# Mutating a minibinder against a HicB-like antitoxin

The target was the HicB-like antitoxin of toxin-antitoxin system domain-containing protein from Companilactobacillus mishanensis.

Target sequence: MKAVYPVTMIKCDRDYSPYYINIPDFDFSFHAENIVDAMETARQNICKRIMKLNREGKVIPKSNSIIPTTYQSDIITLIDIDTDKYLNLPEKKRFKVMF

Starting binder: GLEEIADILVEAFEHGESRLEILRAIDEALDKVEALEDAEERKEALSLVRDVDFKFMAHISPDDDESEEEYRAVNKAGKRVFRRIREIDAALNN

Structure prediction before any mutation:
Amino acid sequence: MKAVYPVTMIKCDRDYSPYYINIPDFDFSFHAENIVDAMETARQNICKRIMKLNREGKVIPKSNSIIPTTYQSDIITLIDIDTDKYLNLPEKKRFKVMF
Amino acid sequence: GLEEIADILVEAFEHGESRLEILRAIDEALDKVEALEDAEERKEALSLVRDVDFKFMAHISPDDDESEEEYRAVNKAGKRVFRRIREIDAALNN
């Protein structure tokens, strides 16, 4: 399945994972180190959600090319996805407290 | 103080069984940040909580085992924490 979804980003004044990303059609947010990481992580998370919704027979958000104008963000982009190219993703490392 | 806030976060990451539990502990830590009377102590405490949230949210992904209700609750909690961090930061810097 091929689709497009808008993604918004806020750049925060921090050294670690300064980009706050929101994916409105999936109501999902996360942080990223840089814009490239944000875009790739968004694709992975969207594909993962679509595959779960499809397995469960639930409605998948339709492809959406409308740029949201109501979000306060520094960056707005459209992200293309292709669930047929969704392969085994790298296993995410377990987060540990580091203070 | 700062030690209490750090203890809340350490406890959550060592014993928390879900992403929602961790996000709720971060939200509780923000309550403690707001309760601090000293502005410089509040800034230091906010920086700690913000760094923990940003690091945690850099590793967050949809969980295949979640119900749709749990998915919505996790995402709502994450957005609330981010909003509160920005609000407290703005109050400290005018």
């Amino acid at each position: 399945m091929k689709a497009v979804y808008p993604v918004t980003m806020i750049k925060c004044d921090r050294d670690y994972s300064p980009y706050y990303i929101n994916i409105p059609d999936f109501d999902f947010s996360f942080h990223a180190e840089n814009i490239v990481d944000a875009m790739e992580t968004a694709r992975q998370n969207i594909c993962k959600r679509i595959m779960k919704l499809n397995r469960e027979g639930k409605v998948i958000p339709k492809s959406n090319s409308i740029i949201p104008t109501t979000y306060q963000s520094d960056i707005i982009t459209l992200i293309d996805i292709d669930t047929d190219k969704y392969l085994n993703l790298p296993e995410k490392k377990r987060f540990k407290v580091m203070f | 103080g700062l030690e209490e806030i750090a203890d809340i976060l350490v406890e959550a990451f060592e014993h928390g069984e879900s992403r929602l539990e961790i996000l709720r502990a971060i939200d509780e830590a923000l309550d403690k940040v707001e309760a601090l009377e000293d502005a410089e102590e509040r800034k230091e405490a906010l920086s700690l909580v913000r760094d923990v949230d940003f690091k945690f949210m850099a590793h967050i992904s949809p969980d295949d085992d979640e119900s749709e209700e749990e998915y919505r609750a996790v995402n709502k909690a994450g957005k609330r924490v981010f909003r509160r961090i920005r609000e407290i930061d703005a109050a400290l810097n005018n």

All structures and binding changes here came from a computer model assessing predicted interfaces, and none was measured.

## Helix 4 and the loop before it

Y71R sharply reduced predicted binding relative to the starting design, the first parent. In helix 4, the binder's Tyr71 had lain against target Phe28 and Arg49 and hydrogen-bonded to the backbone of Phe26. The variant could not be placed reliably, perhaps because arginine lacked the ring and brought positive charge toward Arg49.

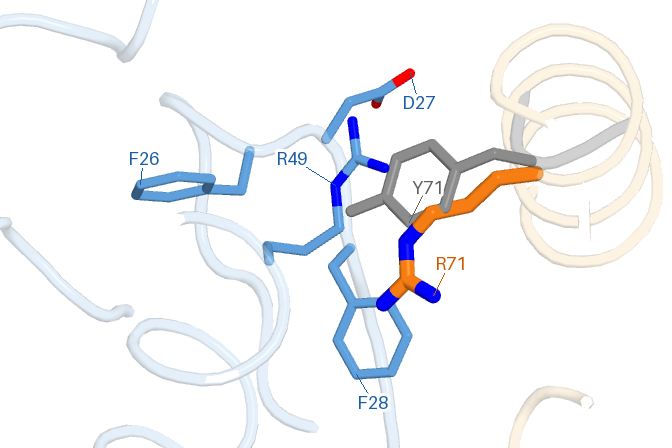
Y71R overlaid on the parent's pose near target Phe26, Phe28 and Arg49, with the old side chain gray, the new one orange and target residues blue. Throughout, dashed lines are the polar contacts of just the one model drawn; a bond that most other predictions lack is treated as absent in the text.

P62A was also predicted to be very damaging. The binder's loop residue Pro62 had nestled against target Phe28, Asn45 and Lys48, with a backbone hydrogen bond to Lys48. Alanine left the binding mode uncertain. Proline's ring probably both filled this spot and held the loop in shape.

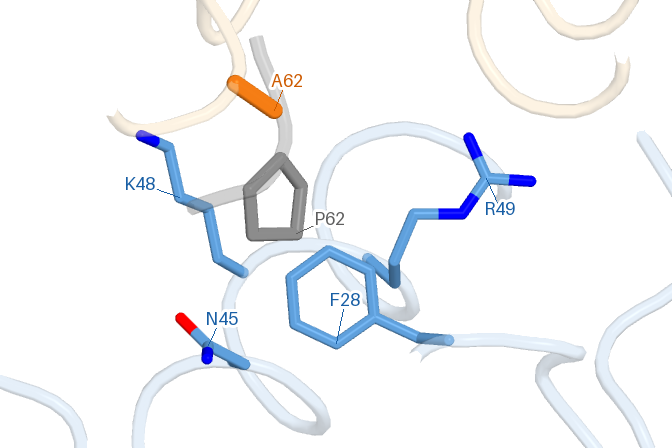
P62A overlaid on the parent's pose near target Phe28, Asn45 and Lys48.

With P62L/E68D, predicted binding was reduced. The binder's Leu62 kept proline's neighbors and reached target Arg49, but lost the backbone hydrogen bond to Lys48. In helix 4, shortening Glu68 to aspartate kept a salt bridge to target Arg49 while trading one with Lys52 for one with Lys58. Binder Tyr71 also lost touch with target Phe28. Either mutation could have been responsible.

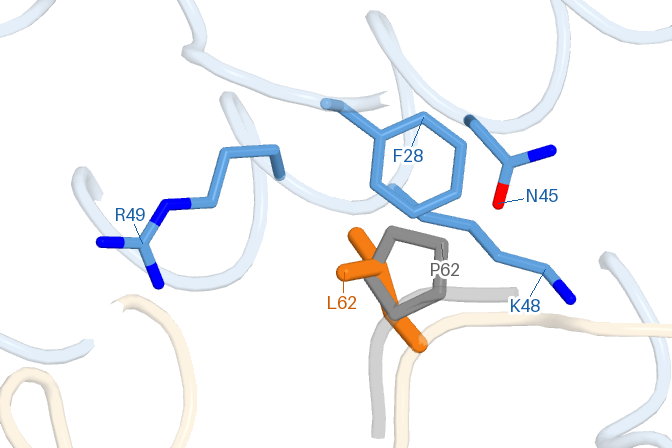
P62L beside target Phe28, Asn45, Lys48 and Arg49.

## Helix 3 and the neighboring loop

F54D/H59Q, both in helix 3, improved predicted binding and became the parent. The binder's Phe54 had rested on target Cys12, Arg14 and His31. Asp54 instead formed a salt bridge with Arg14 and hydrogen bonds to Ser17, His31 and the backbone of Tyr16 and Ser17, although binder Asp51 lost its own bridge to Arg14. Gln59 touched target Phe95, as histidine had. A polar residue plausibly suited this polar target loop, but neither mutation was tested alone.

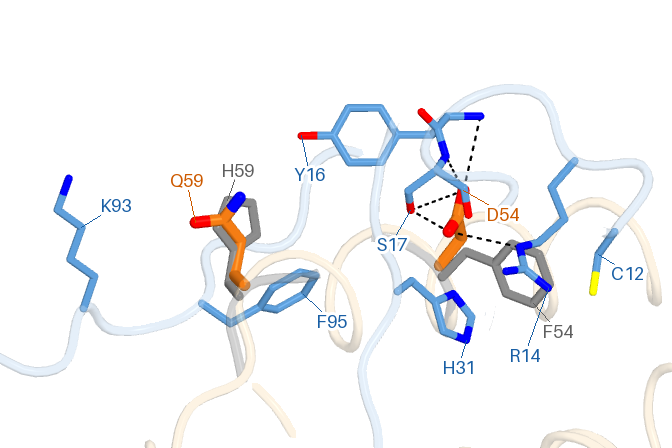
F54D/H59Q with target Arg14, Tyr16, Ser17, His31 and Phe95.

Predicted binding fell steeply with P62H/E68Y, and no dependable complex emerged. Histidine replaced the binder's compact proline beside target Phe28, while tyrosine removed the charge that Glu68 had paired with target Arg49 and Lys52. Both were plausible liabilities.

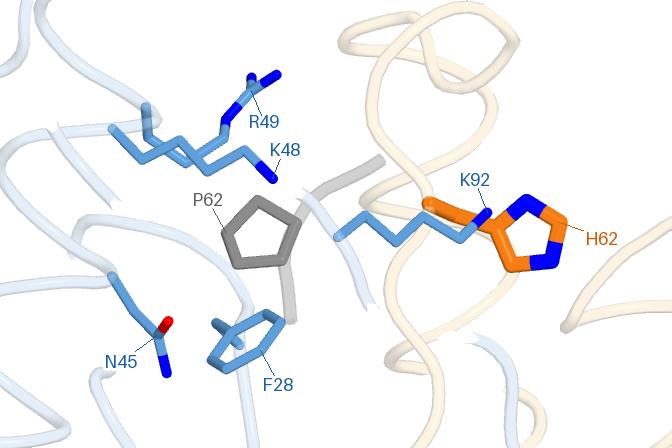
P62H overlaid on the parent's pose near target Phe28, Asn45, Lys48 and Arg49.

D54P/E68K was predicted to be highly damaging, leaving the binder's placement unresolved. Proline could not reproduce the side-chain hydrogen bonds of binder Asp54 and may have distorted helix 3. Lys68 reversed a charge facing target Arg49 and Lys52, probably turning attraction into repulsion.

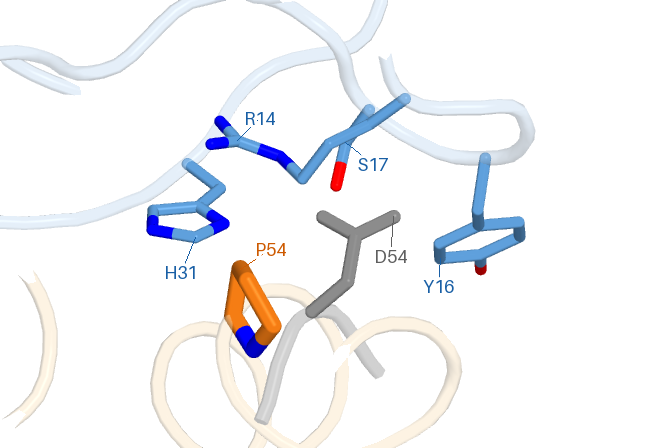
D54P overlaid on the parent's pose near target Arg14, Tyr16, Ser17 and His31.

On its own, K55A greatly reduced predicted binding. The binder's Lys55, in helix 3, had leaned on target Tyr16, and the alanine variant had no trustworthy pose. A methyl group may have been too short to reach the target, though that modest contact hardly explained so large a loss.

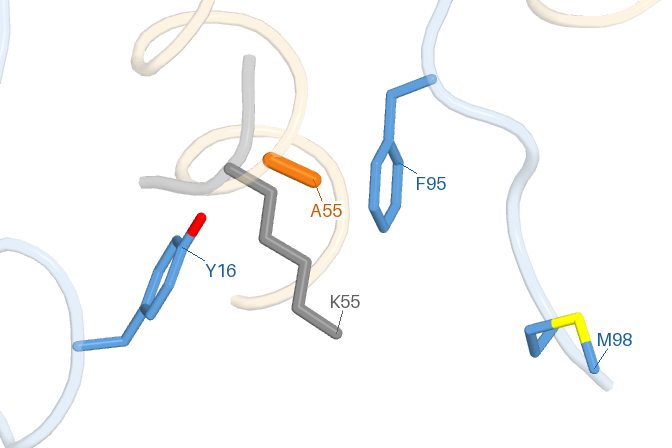
K55A near target Tyr16, Phe95 and Met98.

## Around the target's Phe28 and Arg49

For P62I/Y71W, the prediction was severe damage, with no settled binding mode. The binder's Pro62 and Tyr71 had both contacted target Phe28 and Arg49. Isoleucine lacked proline's backbone constraint, and tryptophan, though aromatic, was bulkier than tyrosine and had no hydroxyl to offer the target's Phe26 backbone.

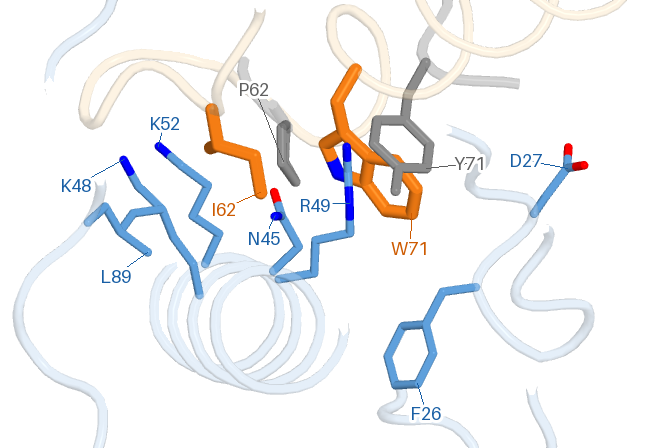
P62I/Y71W with target Phe26, Asn45, Lys48 and Arg49.

P62K likewise caused a large drop in predicted binding, and the model could not position the variant with confidence. Lysine put a flexible, positive side chain next to target Lys48 and Arg49. Repulsion may have contributed, but neutral alanine had also fared badly, suggesting that losing the binder's proline was the common problem.

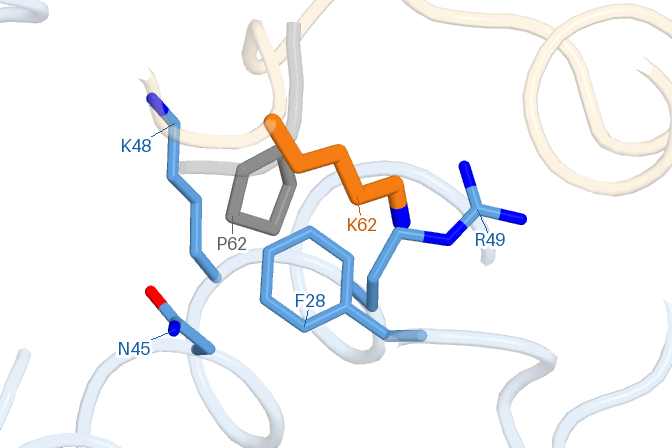
P62K overlaid on the parent's pose near target Phe28, Lys48 and Arg49.

R50D/E68D strongly reduced predicted binding and yielded no reliable pose. The binder's Arg50, in helix 3, had lain against target Arg14, so an acid there might have looked attractive. Asp68 kept its charge but had less reach toward target Arg49 and Lys52. The parent's contacts did not show which change mattered more.

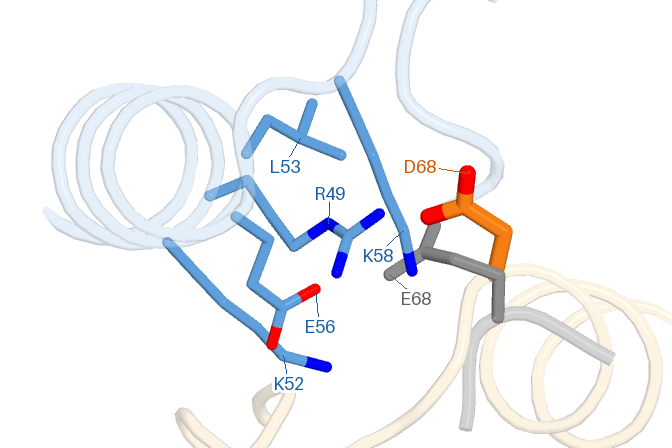
E68D overlaid on the parent's pose near target Arg49, Lys52 and Lys58.

## Near the target's C-terminal tail

K55Q was predicted to be advantageous and was carried forward. Where the binder's lysine had touched target Tyr16, glutamine met Val97 and Met98 and hydrogen-bonded to the Met98 backbone. Binder Gln59 gained a hydrogen bond to the target's Lys96 backbone, and binder Asp63 a salt bridge to Lys93, while Asp54 lost its bond to the side chain of target Ser17. The amide apparently helped secure the tail, which alanine's methyl could not have done in this way.

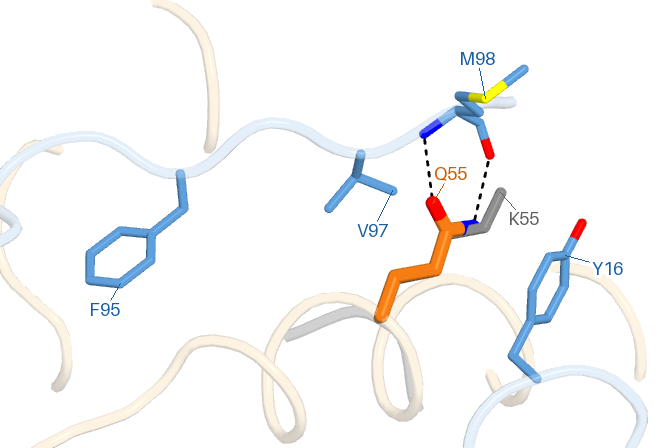
K55Q with target Tyr16, Val97 and Met98.

Q55R/P62S lowered predicted binding substantially. The binder's Arg55 lay against target Tyr16 and Phe95, giving up the Met98 hydrogen bond, and binder Gln59 and Asp63 lost their new links to the tail. Ser62 hydrogen-bonded to target Asn45 but let go of Lys48. The added hydrogen bonding evidently did not make up for the losses at the two sites.

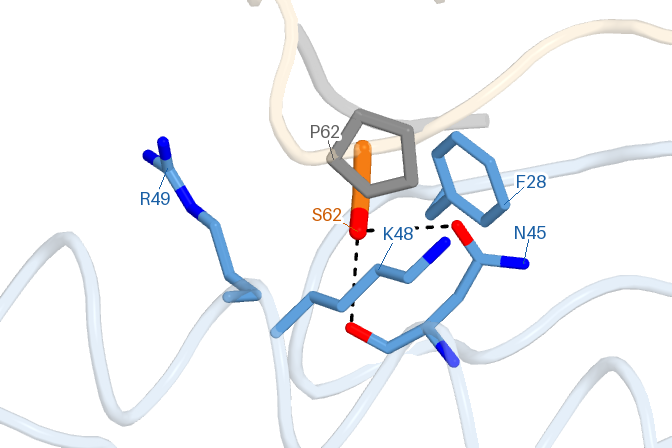
P62S beside target Phe28, Asn45 and Lys48.

The single mutation D65K was predicted to be heavily damaging. The binder's loop residue Asp65 had formed a salt bridge with target Lys93, and reversing its charge left no convincing pose. Lysine was probably repelled by this basic stretch of the tail.

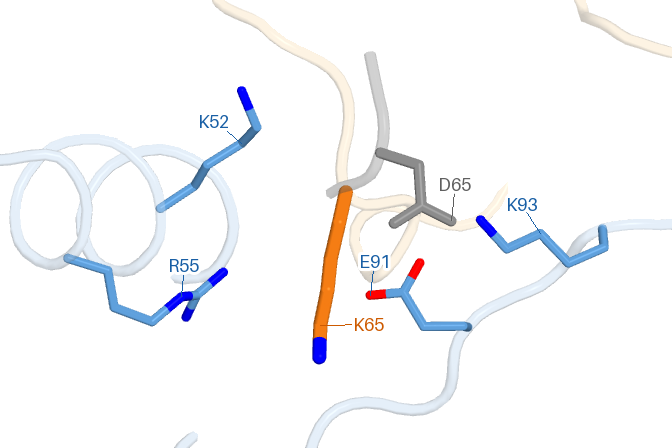
D65K overlaid on the parent's pose near target Lys52, Arg55, Glu91 and Lys93.

## Helix 3 and helix 4

Predicted binding improved with D51R/D54R, which became the next parent. The binder's Arg51 touched target Tyr16, as aspartate had. Arg54 gave up the salt bridge to target Arg14 and the hydrogen bond to His31. Instead it paired with Asp13, hydrogen-bonded to the backbone of Asp13 and Tyr16, and lay along Tyr16, Ser17 and His31. Since this target loop carried both charges, either aspartate or arginine could apparently find a partner there. The share owed to each mutation remained unknown.

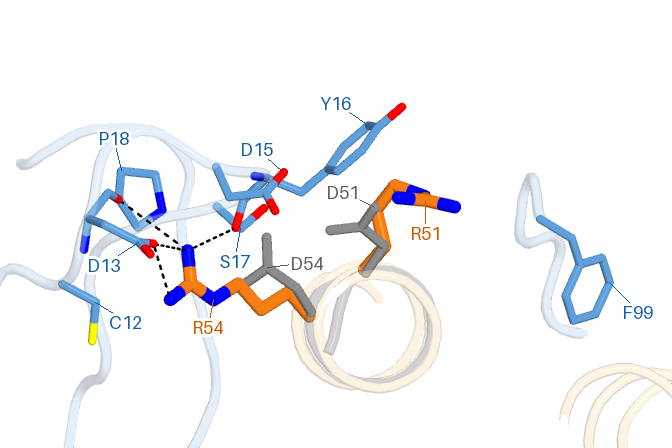
D51R/D54R with target Asp13, Tyr16 and Ser17.

Q55V/Q59E brought a major reduction in predicted binding, with the complex poorly defined. The binder's Gln55 and Gln59 had hydrogen-bonded to the backbone of target Met98 and Lys96, respectively. Valine had no polar group, and glutamate could not donate a hydrogen bond, so the pair may have released the tail.

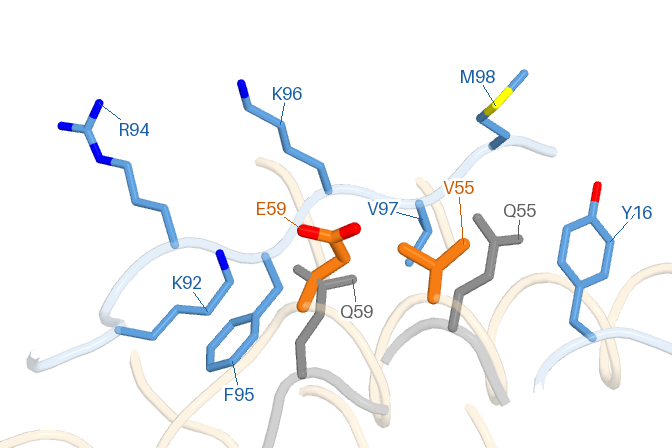
Q55V/Q59E overlaid on the parent's pose near target Phe95, Lys96, Val97 and Met98.

F56H/Y71R was predicted to do serious damage and gave no credible pose. Histidine made the binder's helix 3 contact with target Phe95 more polar, while Arg71 again removed the ring beside target Phe28. Y71R alone had been very damaging in the starting design, so this said little about His56.

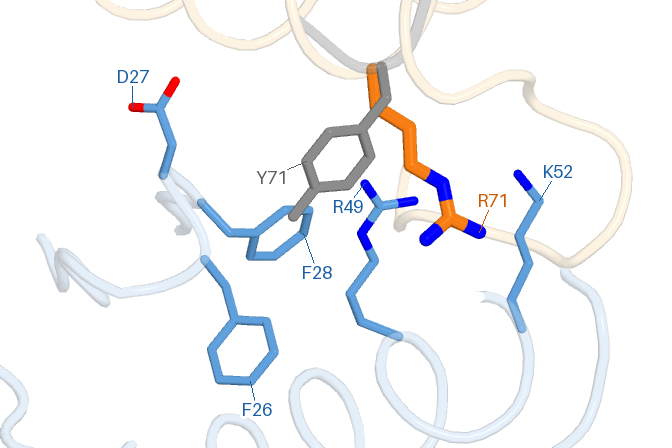
Y71R overlaid on the parent's pose near target Phe26, Phe28 and Arg49.

With Y71Q, predicted binding was again far lower and the binder's position uncertain. Glutamine was neutral and could hydrogen-bond, so positive charge alone could not explain the losses at this position. The fit of the binder's tyrosine against target Phe28 and Arg49, together with its reach to the Phe26 backbone, seemed to matter.

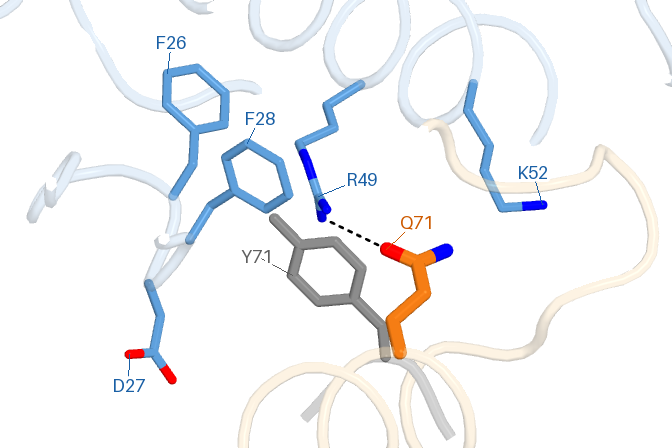
Y71Q near target Phe26, Phe28 and Arg49.

R50N/Q55H markedly reduced predicted binding. The binder's Arg50 had by then formed a salt bridge with target Asp13, whereas Asn50 made no lasting contact. His55 still touched target Met98 but lost the backbone hydrogen bond and the contacts with Tyr16 and Val97. Either loss could have driven the result.

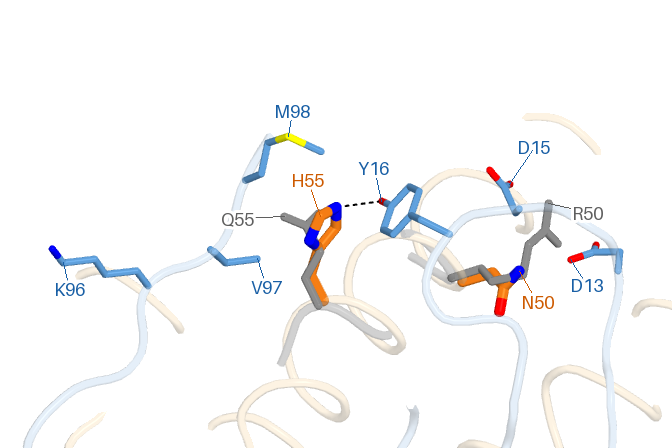
R50N/Q55H with target Asp13, Tyr16, Val97 and Met98.

## What the predictions favor

The best design was the D51R/D54R variant, which carried D51R/F54R/K55Q/H59Q relative to the start and had greatly improved predicted binding overall.

Final binder: GLEEIADILVEAFEHGESRLEILRAIDEALDKVEALEDAEERKEALSLVRRVDRQFMAQISPDDDESEEEYRAVNKAGKRVFRRIREIDAALNN

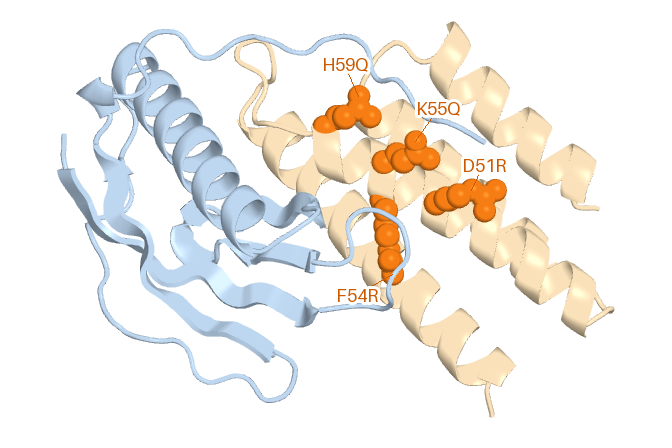
The final complex, with the target pale blue, the binder pale orange and side chains that differ from the start as orange spheres.

Around target Phe28 and Arg49, the predictions favored keeping binder Pro62 and Tyr71, as every variant replacing either fared worse. They also favored acids facing the target's basic residues: Asp65 for Lys93, and Glu68 for Arg49, Lys52 and Lys58, although position 68 was only changed alongside other mutations.

Along the target's tail, the preferred binder residue at 55 was glutamine, hydrogen-bonding to the backbone, with Gln59 doing likewise on less direct evidence. Binder Leu9, Val10, Phe13, Leu48, Val52 and Phe56 supplied a hydrophobic surface for target Phe95, Val97 and Phe99, though this went largely untested. At the target loop from Asp13 to Ser17, the favored designs had a charged, hydrogen-bonding residue at binder position 54, and the best had arginines at 50, 51 and 54.

The predictions argued against replacing the binder's loop proline or Tyr71, trimming position 55 to alanine, and putting lysine at 65 or, less certainly, at 68.